Substitutions in a nanobody directed at a Lactobacillus S-layer protein

The target is an S-layer protein C-terminal domain-containing protein from Lactobacillus, possibly a single domain of it: MPRGKNTITLRNIAYPYNSKGNRISNYLGFNCIKKGTVLNYYGTKKINGKMYYDIGNGAYVNITDVEKITNK

The starting binder is a nanobody, numbered sequentially along its chain: QVQLQESGGGLVQAGGSLRLSCAASGGISSINVMAWFRQAPGKAREFAAGIRTRSGSTDYEDSVKGRFTISRDNAKNTMYLQMNSLKPEDTAVYYCAAVSLYKDPRTGLYILVEYWGKGTQVTVSS

Predicted complex (target, then binder):
Amino acid sequence: MPRGKNTITLRNIAYPYNSKGNRISNYLGFNCIKKGTVLNYYGTKKINGKMYYDIGNGAYVNITDVEKITNK
Amino acid sequence: QVQLQESGGGLVQAGGSLRLSCAASGGISSINVMAWFRQAPGKAREFAAGIRTRSGSTDYEDSVKGRFTISRDNAKNTMYLQMNSLKPEDTAVYYCAAVSLYKDPRTGLYILVEYWGKGTQVTVSS
Repeated sequence: MPRGKNTITLRNIAYPYNSKGNRISNYLGFNCIKKGTVLNYYGTKKINGKMYYDIGNGAYVNITDVEKITNK
Repeated sequence: QVQLQESGGGLVQAGGSLRLSCAASGGISSINVMAWFRQAPGKAREFAAGIRTRSGSTDYEDSVKGRFTISRDNAKNTMYLQMNSLKPEDTAVYYCAAVSLYKDPRTGLYILVEYWGKGTQVTVSS
């Protein structure tokens, strides 16, 4: 697990989006992120009326794909 | 755990070529993806090219397709970026990245871990 950072866990396969709400084909070499993946997040953002977690590197995932886990 | 060391950056004239290298060491058996990102002055860091370590499949940002080629020597855990037909807009710090996807056997959850190099400067003069 990533240490000293806030994390989320995906409850569904999730597609990364950019800050304009367009799907990106390449988040760190991935075009989608597996269910059950733990990711760091750095904040939230409202994009086109929907809420997303900022997962870094210009990528965002919809909160509906997330089971939030705070790890200290 | 994983350490990444970039090399091969420098100053080159437009139309020229450079080859970047990224050597990975440490806990490298779990690396699933290696990639190059670049950051031009005043801009966000953006994906340039990536390679999946197991399959060797590659992906490229549109602005570099046909000019850049990513490759990897699996035995050496070294990734290369051949950059041809360089343009001034390719000027950036180029970062090597490695991504591990580890399945925790206790929880069944995947842990995505990112490793980043310190970057190597590429400057393309007109």

All structures and binding outcomes here are computational predictions, and none has been measured.

Round 1 makes the substitution E114D in CDR3, where the binder's Glu114 touches target Leu28 and hydrogen-bonds to target Asn57. The predicted effect is that binding gets weaker, and the starting design remains the baseline. No reliable complex is obtained. Aspartate keeps the charge but is one methylene shorter, so it may fail to reach Asn57.

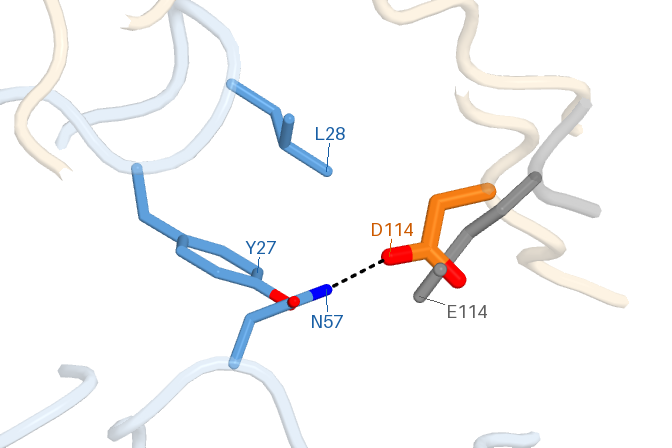
E114D beside target Tyr27, Leu28 and Asn57, with the old side chain gray, the new one orange and target residues blue. The close-ups each come from a single predicted structure, whose polar contacts are dashed; the description keeps to bonds found in a majority of the models.

Round 2 tests V33I/L101I. Val33 in CDR1 lies against the target's Leu28, Gly29 and Phe30, while Leu101 in CDR3 meets its Lys34. If both are applied, binding is predicted to go down, so neither is kept. The binder's placement becomes uncertain. Both sites stay hydrophobic, which suggests a problem of shape, though either change could be responsible.

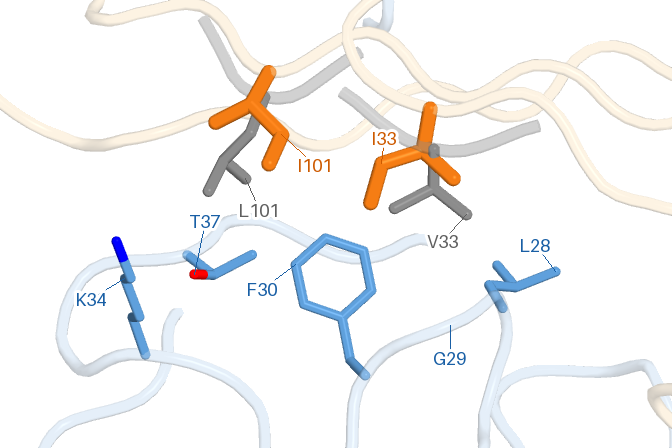
V33I/L101I with target Leu28, Gly29, Phe30, Lys34 and Thr37.

Round 3 tries Y110V. Tyr110 in CDR3 contacts target Lys34, Gly36 and Thr37, and its backbone hydrogen-bonds to the backbones of Gly36 and Val38. After this substitution, the predicted affinity is lower, and tyrosine stays. No dependable binding geometry emerges. Valine can make the same backbone bonds, so the ring probably contributes surface that helps seat this segment against the target strand.

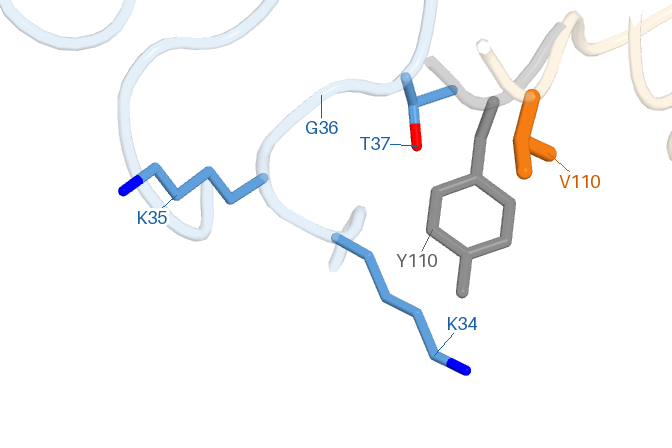
Y110V with target Lys34, Lys35, Gly36 and Thr37.

Round 4 introduces L112E at a CDR3 leucine that touches target Leu39. The predicted effect is weaker binding, and the baseline stands. The complex cannot be modelled with confidence. A carboxylate is costly to strip of water, and a neighbor such as Leu39 would offer it no polar partner in return.

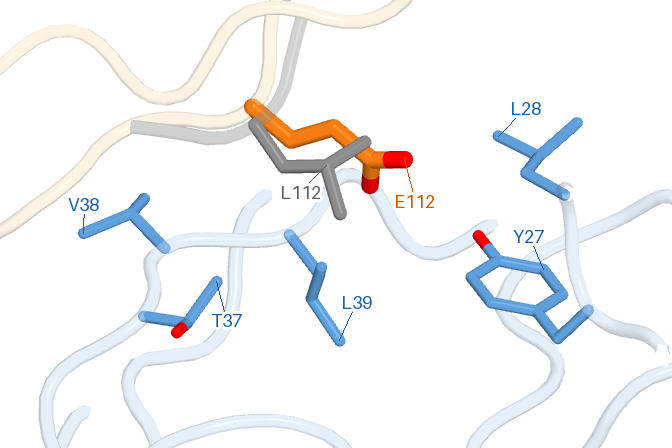
L112E with target Tyr27, Leu28, Thr37, Val38 and Leu39.

Round 5 makes Y110L, again replacing the tyrosine that rests along target Lys34, Gly36 and Thr37. With leucine there, binding is expected to go down, and the change is dropped. The pose is again uncertain. Two aliphatic residues have now fared worse than tyrosine, suggesting that its flat ring or its hydroxyl supplies something hydrophobicity alone cannot.

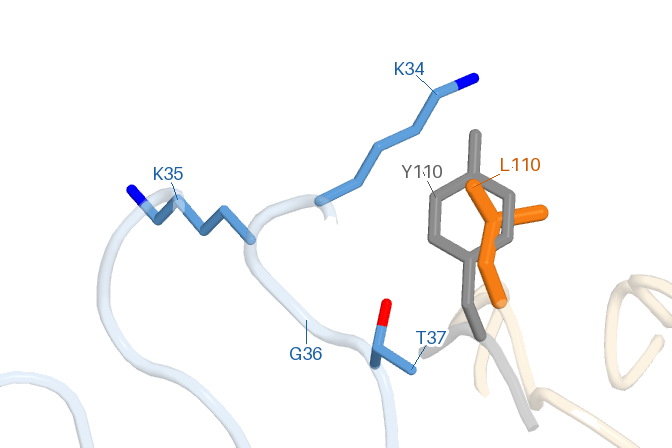
Y110L with target Lys34, Lys35, Gly36 and Thr37.

Round 6 tests L112W, at the leucine whose only steady partner is target Leu39. After this substitution, the predicted affinity is much higher, and the variant becomes the baseline. Trp112 reaches target Tyr27, Leu28, Phe30, Ile33, Thr37 and Leu39, and forms a backbone hydrogen bond with Val38, which the binder's Ile111 now also touches. The broad indole ring apparently fills a largely hydrophobic hollow between the target's loop and strand that leucine leaves mostly empty.

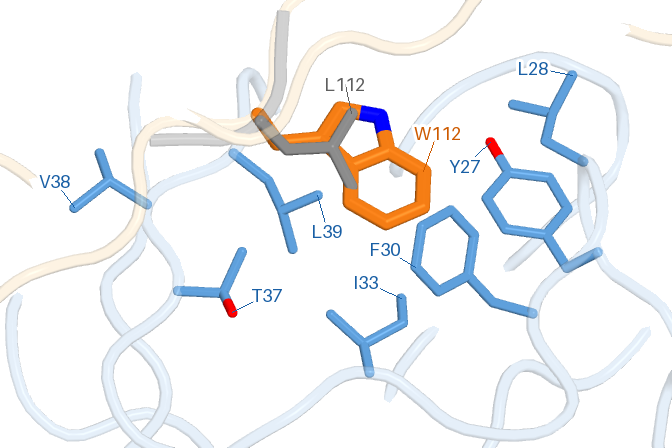
L112W with target Tyr27, Leu28, Phe30, Ile33, Thr37, Val38 and Leu39.

Round 7 combines D59N/L109I. Asp59 in CDR2 touches and hydrogen-bonds to target Asn26, and Leu109 in CDR3 covers target Thr9, Gly36 and Val38. The expected effect is that binding gets much weaker, so both are discarded. Asn59 only grazes Asn26 and Gly29, and Ile109 retains just Val38. The binder's Val33 also loses target Gly29, although Glu114 gains a hydrogen bond to target Tyr27. Both substituted sites give up contacts, so neither can be singled out.

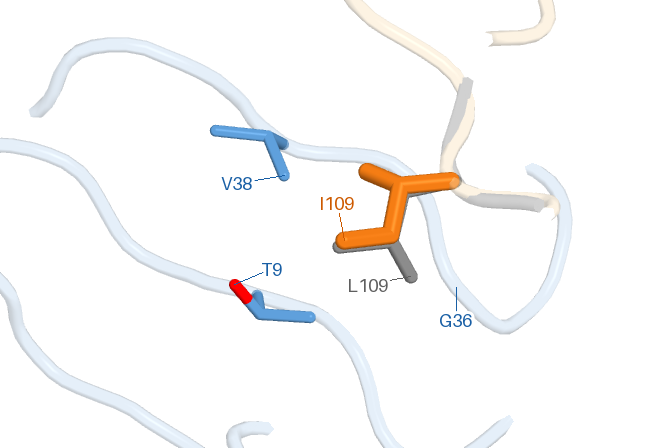
L109I with target Thr9, Gly36 and Val38.

Round 8 tries D59T/E114I, replacing the binder's hydrogen-bond partners for target Asn26 and Asn57; Glu114 also borders target Leu28. If the pair is applied, predicted binding goes down sharply, and the baseline is unchanged. No trustworthy pose results. Isoleucine's side chain cannot hydrogen-bond, so trouble at 114 would agree with round 1, but the threonine may contribute too.

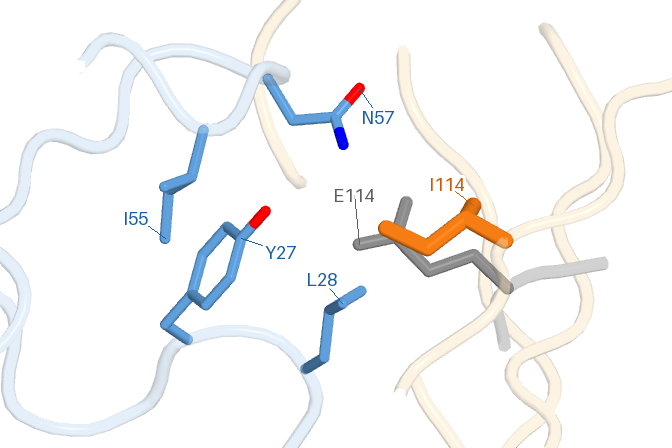
E114I with target Tyr27, Leu28, Ile55 and Asn57.

Round 9 makes V99W in CDR3, where valine sits against target Leu28 and Phe30. After the substitution, the computed affinity is much lower, and valine is retained. The binder has no well-defined position on the target. Tryptophan probably overcrowds a site that is already snug, since a large side chain helps only where there is room for it.

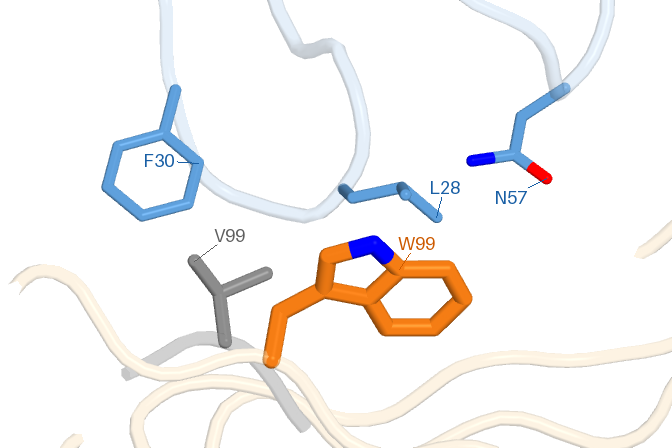
V99W with target Leu28, Phe30 and Asn57.

Round 10 tests L109F on its own, at the leucine spanning target Thr9, Gly36 and Val38. The computed effect is weaker binding, so leucine stays. Phe109 keeps Thr9 and Val38 but loses Gly36, and new contacts from the binder's Arg52 to target Phe30 and from Glu114 to target Tyr27 do not compensate. Isoleucine also lost Gly36, which suggests that leucine's shape fits especially well against this glycine.

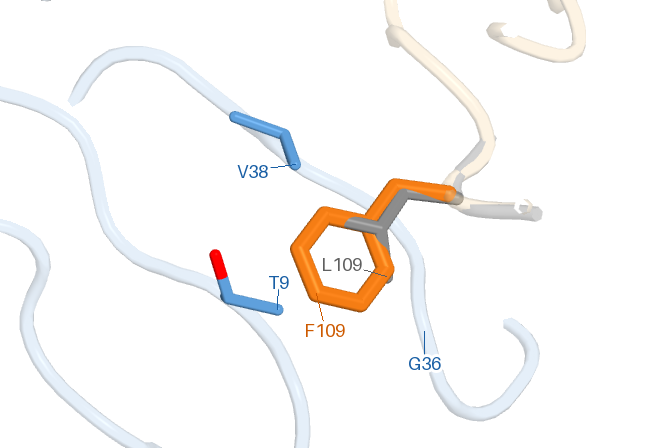
L109F with target Thr9, Gly36 and Val38.

Round 11 introduces V33E, where the baseline's valine touches target Gly29 and Phe30. If it is applied, binding is predicted to go down, and it is not carried forward. Glu33 keeps both contacts and adds target Leu28. The extra reach probably cannot repay the cost of placing a charge against nonpolar residues.

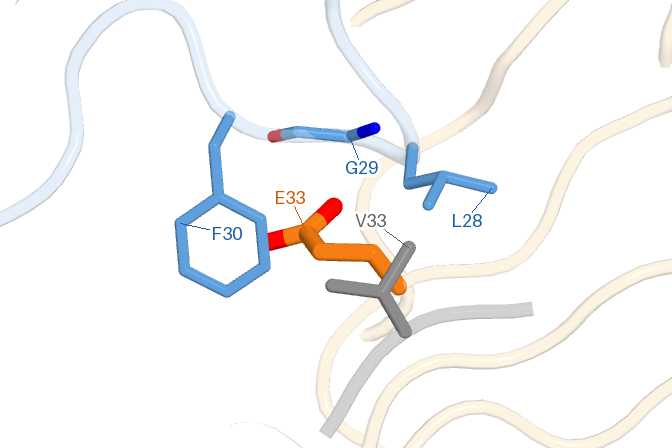
V33E with target Leu28, Gly29 and Phe30.

Round 12 pairs A35L/V113T, in CDR1 and CDR3 respectively, at two residues with no consistent contact with the target. After both substitutions, the predicted affinity is higher, and the pair enters the baseline. Leu35 now reaches target Leu28, while Thr113 still makes no steady contact. The binder's Val33 loses target Gly29, and its Phe47 and Asp59 no longer press against target Asn26, though the Asp59 hydrogen bond remains. Better burial of Leu28 is a plausible explanation, but neither change is tested alone.

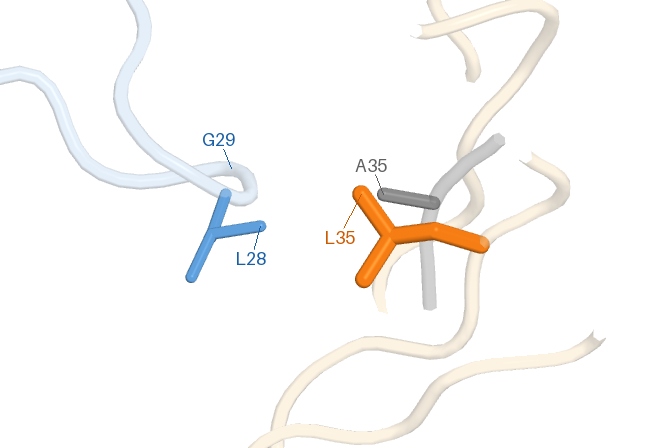
A35L with target Leu28 and Gly29.

Round 13 makes N32Y in CDR1, where asparagine rests against target Phe30. The expected effect is that binding gets stronger, and Tyr32 joins the baseline. The tyrosine itself only brushes Phe30. Around it, the binder's Val33 regains target Gly29, and Leu101 shifts from target Lys34 to Phe30. The benefit may therefore be indirect, arising from the way neighboring side chains settle.

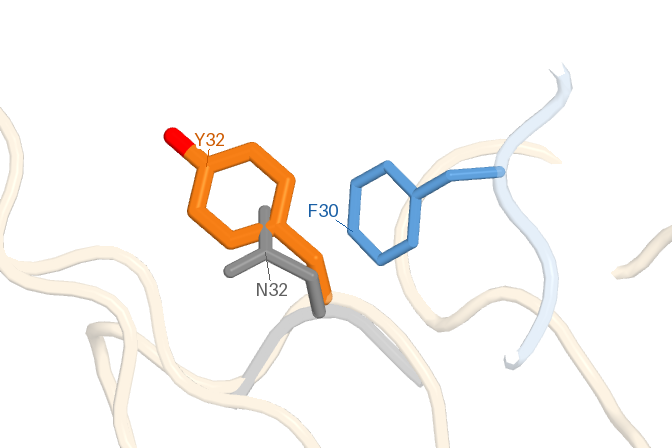
N32Y with target Phe30.

Round 14 tries L101A, trimming the leucine that now meets target Phe30. With alanine there, binding is expected to go down steeply, so Leu101 is kept. Ala101 has no lasting contact with the target, and the binder's Val33 loses target Gly29, although Tyr110 picks up target Thr37. A methyl group seems too short to help cover the Phe30 ring.

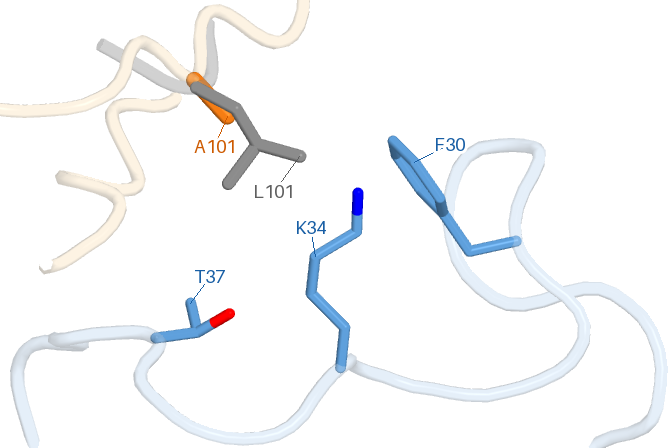
L101A with target Phe30, Lys34 and Thr37.

Round 15 tests I111E/E114W in CDR3. Ile111 touches target Val38, and Glu114 touches target Leu28 and hydrogen-bonds to Asn57. After these substitutions, the predicted affinity is much lower, and both are set aside. No convincing complex is obtained. A charge beside Val38 and a bulky ring in place of the Asn57 partner could each be harmful, and their effects cannot be separated.

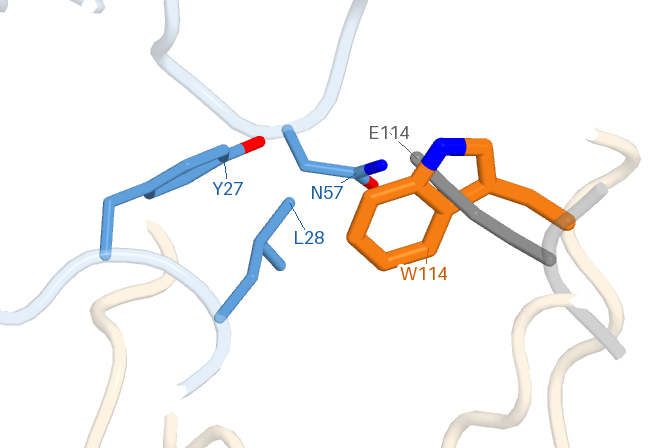
E114W with target Tyr27, Leu28 and Asn57.

Round 16 makes W112V. In the current baseline, the tryptophan contacts target Tyr27, Phe30, Ile33, Thr37 and Leu39 and bonds to the Val38 backbone. The predicted effect is much weaker binding, so tryptophan remains. Val112 holds only Phe30 and Leu39, and the backbone bond disappears. The binder's Val33 and Val99 lose Phe30, and Leu109 loses target Thr9, despite new contacts by Tyr32 and Tyr110. The large ring appears to steady much of the surrounding interface.

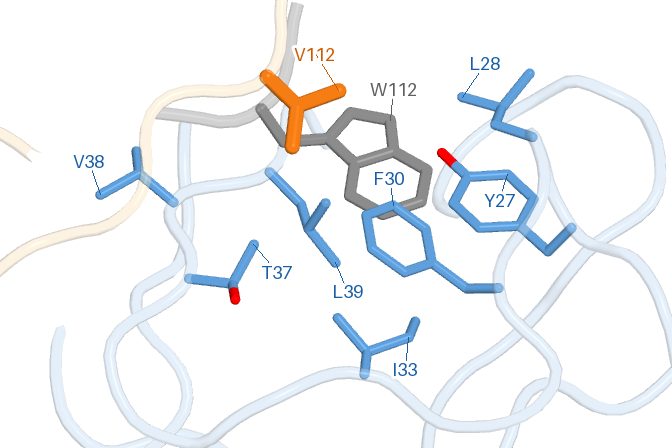
W112V with target Tyr27, Leu28, Phe30, Ile33, Thr37, Val38 and Leu39.

Round 17 tries W112L, restoring the original residue in place of that same tryptophan between the target's loop and strand. If it is applied, predicted binding goes down greatly, and the baseline holds. Like valine, Leu112 touches only target Phe30 and Leu39 and lacks the backbone bond. The binder's Tyr32 again bonds to the target's Leu28 backbone and settles against Phe30, while Val33 and Val99 lose that ring. The gains of rounds 12 and 13 evidently cannot make up for an underfilled hollow.

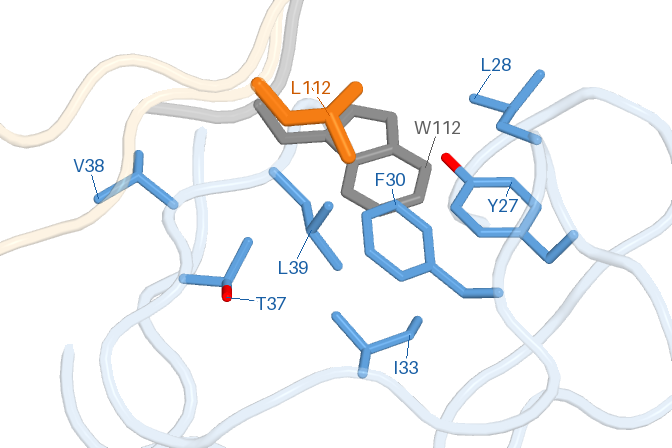
W112L with target Tyr27, Leu28, Phe30, Ile33, Thr37, Val38 and Leu39.

Round 18 tests D59F, at the CDR2 aspartate whose remaining contact is a hydrogen bond to target Asn26. After the substitution, the predicted affinity is higher, and this variant becomes the baseline. Phe59 gives up the bond and lies against target Asn26 and Gly29. A flat ring can approach a glycine closely, and the surface it covers may outweigh one polar interaction. The small asparagine and threonine tried earlier, each with a second change, could offer little such cover.

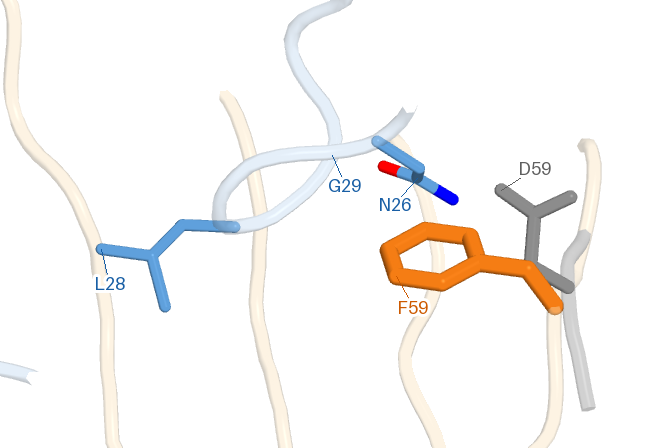
D59F with target Asn26, Leu28 and Gly29.

The best design overall carries N32Y/A35L/D59F/L112W/V113T. It has a confidently modelled interface and is predicted to bind much more strongly than the starting nanobody.

Its sequence is: QVQLQESGGGLVQAGGSLRLSCAASGGISSIYVMLWFRQAPGKAREFAAGIRTRSGSTFYEDSVKGRFTISRDNAKNTMYLQMNSLKPEDTAVYYCAAVSLYKDPRTGLYIWTEYWGKGTQVTVSS

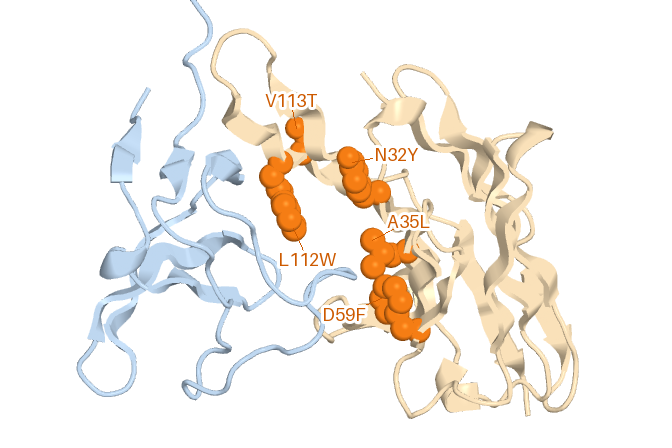
The whole final complex, with the target pale blue, the binder pale orange and the side chains that differ from the start as orange spheres.

The predictions favor a binder that covers the target's loop from Asn26 to Phe30 while pairing its CDR3 backbone with the strand at Gly36 and Val38. The clearest preference is for tryptophan at binder position 112, bridging the two. Along the strand, the favored binder residues are Leu109 and the aromatic Tyr110, with Ile111 retained against target Val38.

Around the target's Leu28, Gly29 and Phe30, the models favor nonpolar side chains of suitable size: valines at binder positions 33 and 99, leucine at 101 and phenylalanine at 59. Leu35, adopted together with Thr113, joins the framework's Phe37 on target Leu28, and Tyr32 seems to help indirectly. Polar links come from the binder's Arg52 to the target's Gly29 backbone and from Glu114 to target Asn57; every design that replaces this glutamate fares worse.

The changes to avoid, on these predictions, are acidic residues at binder positions 33 and 112, small side chains at 101 and 112, valine or leucine at 110, a shortened acid at 114, and bulky rings at 99 and 109.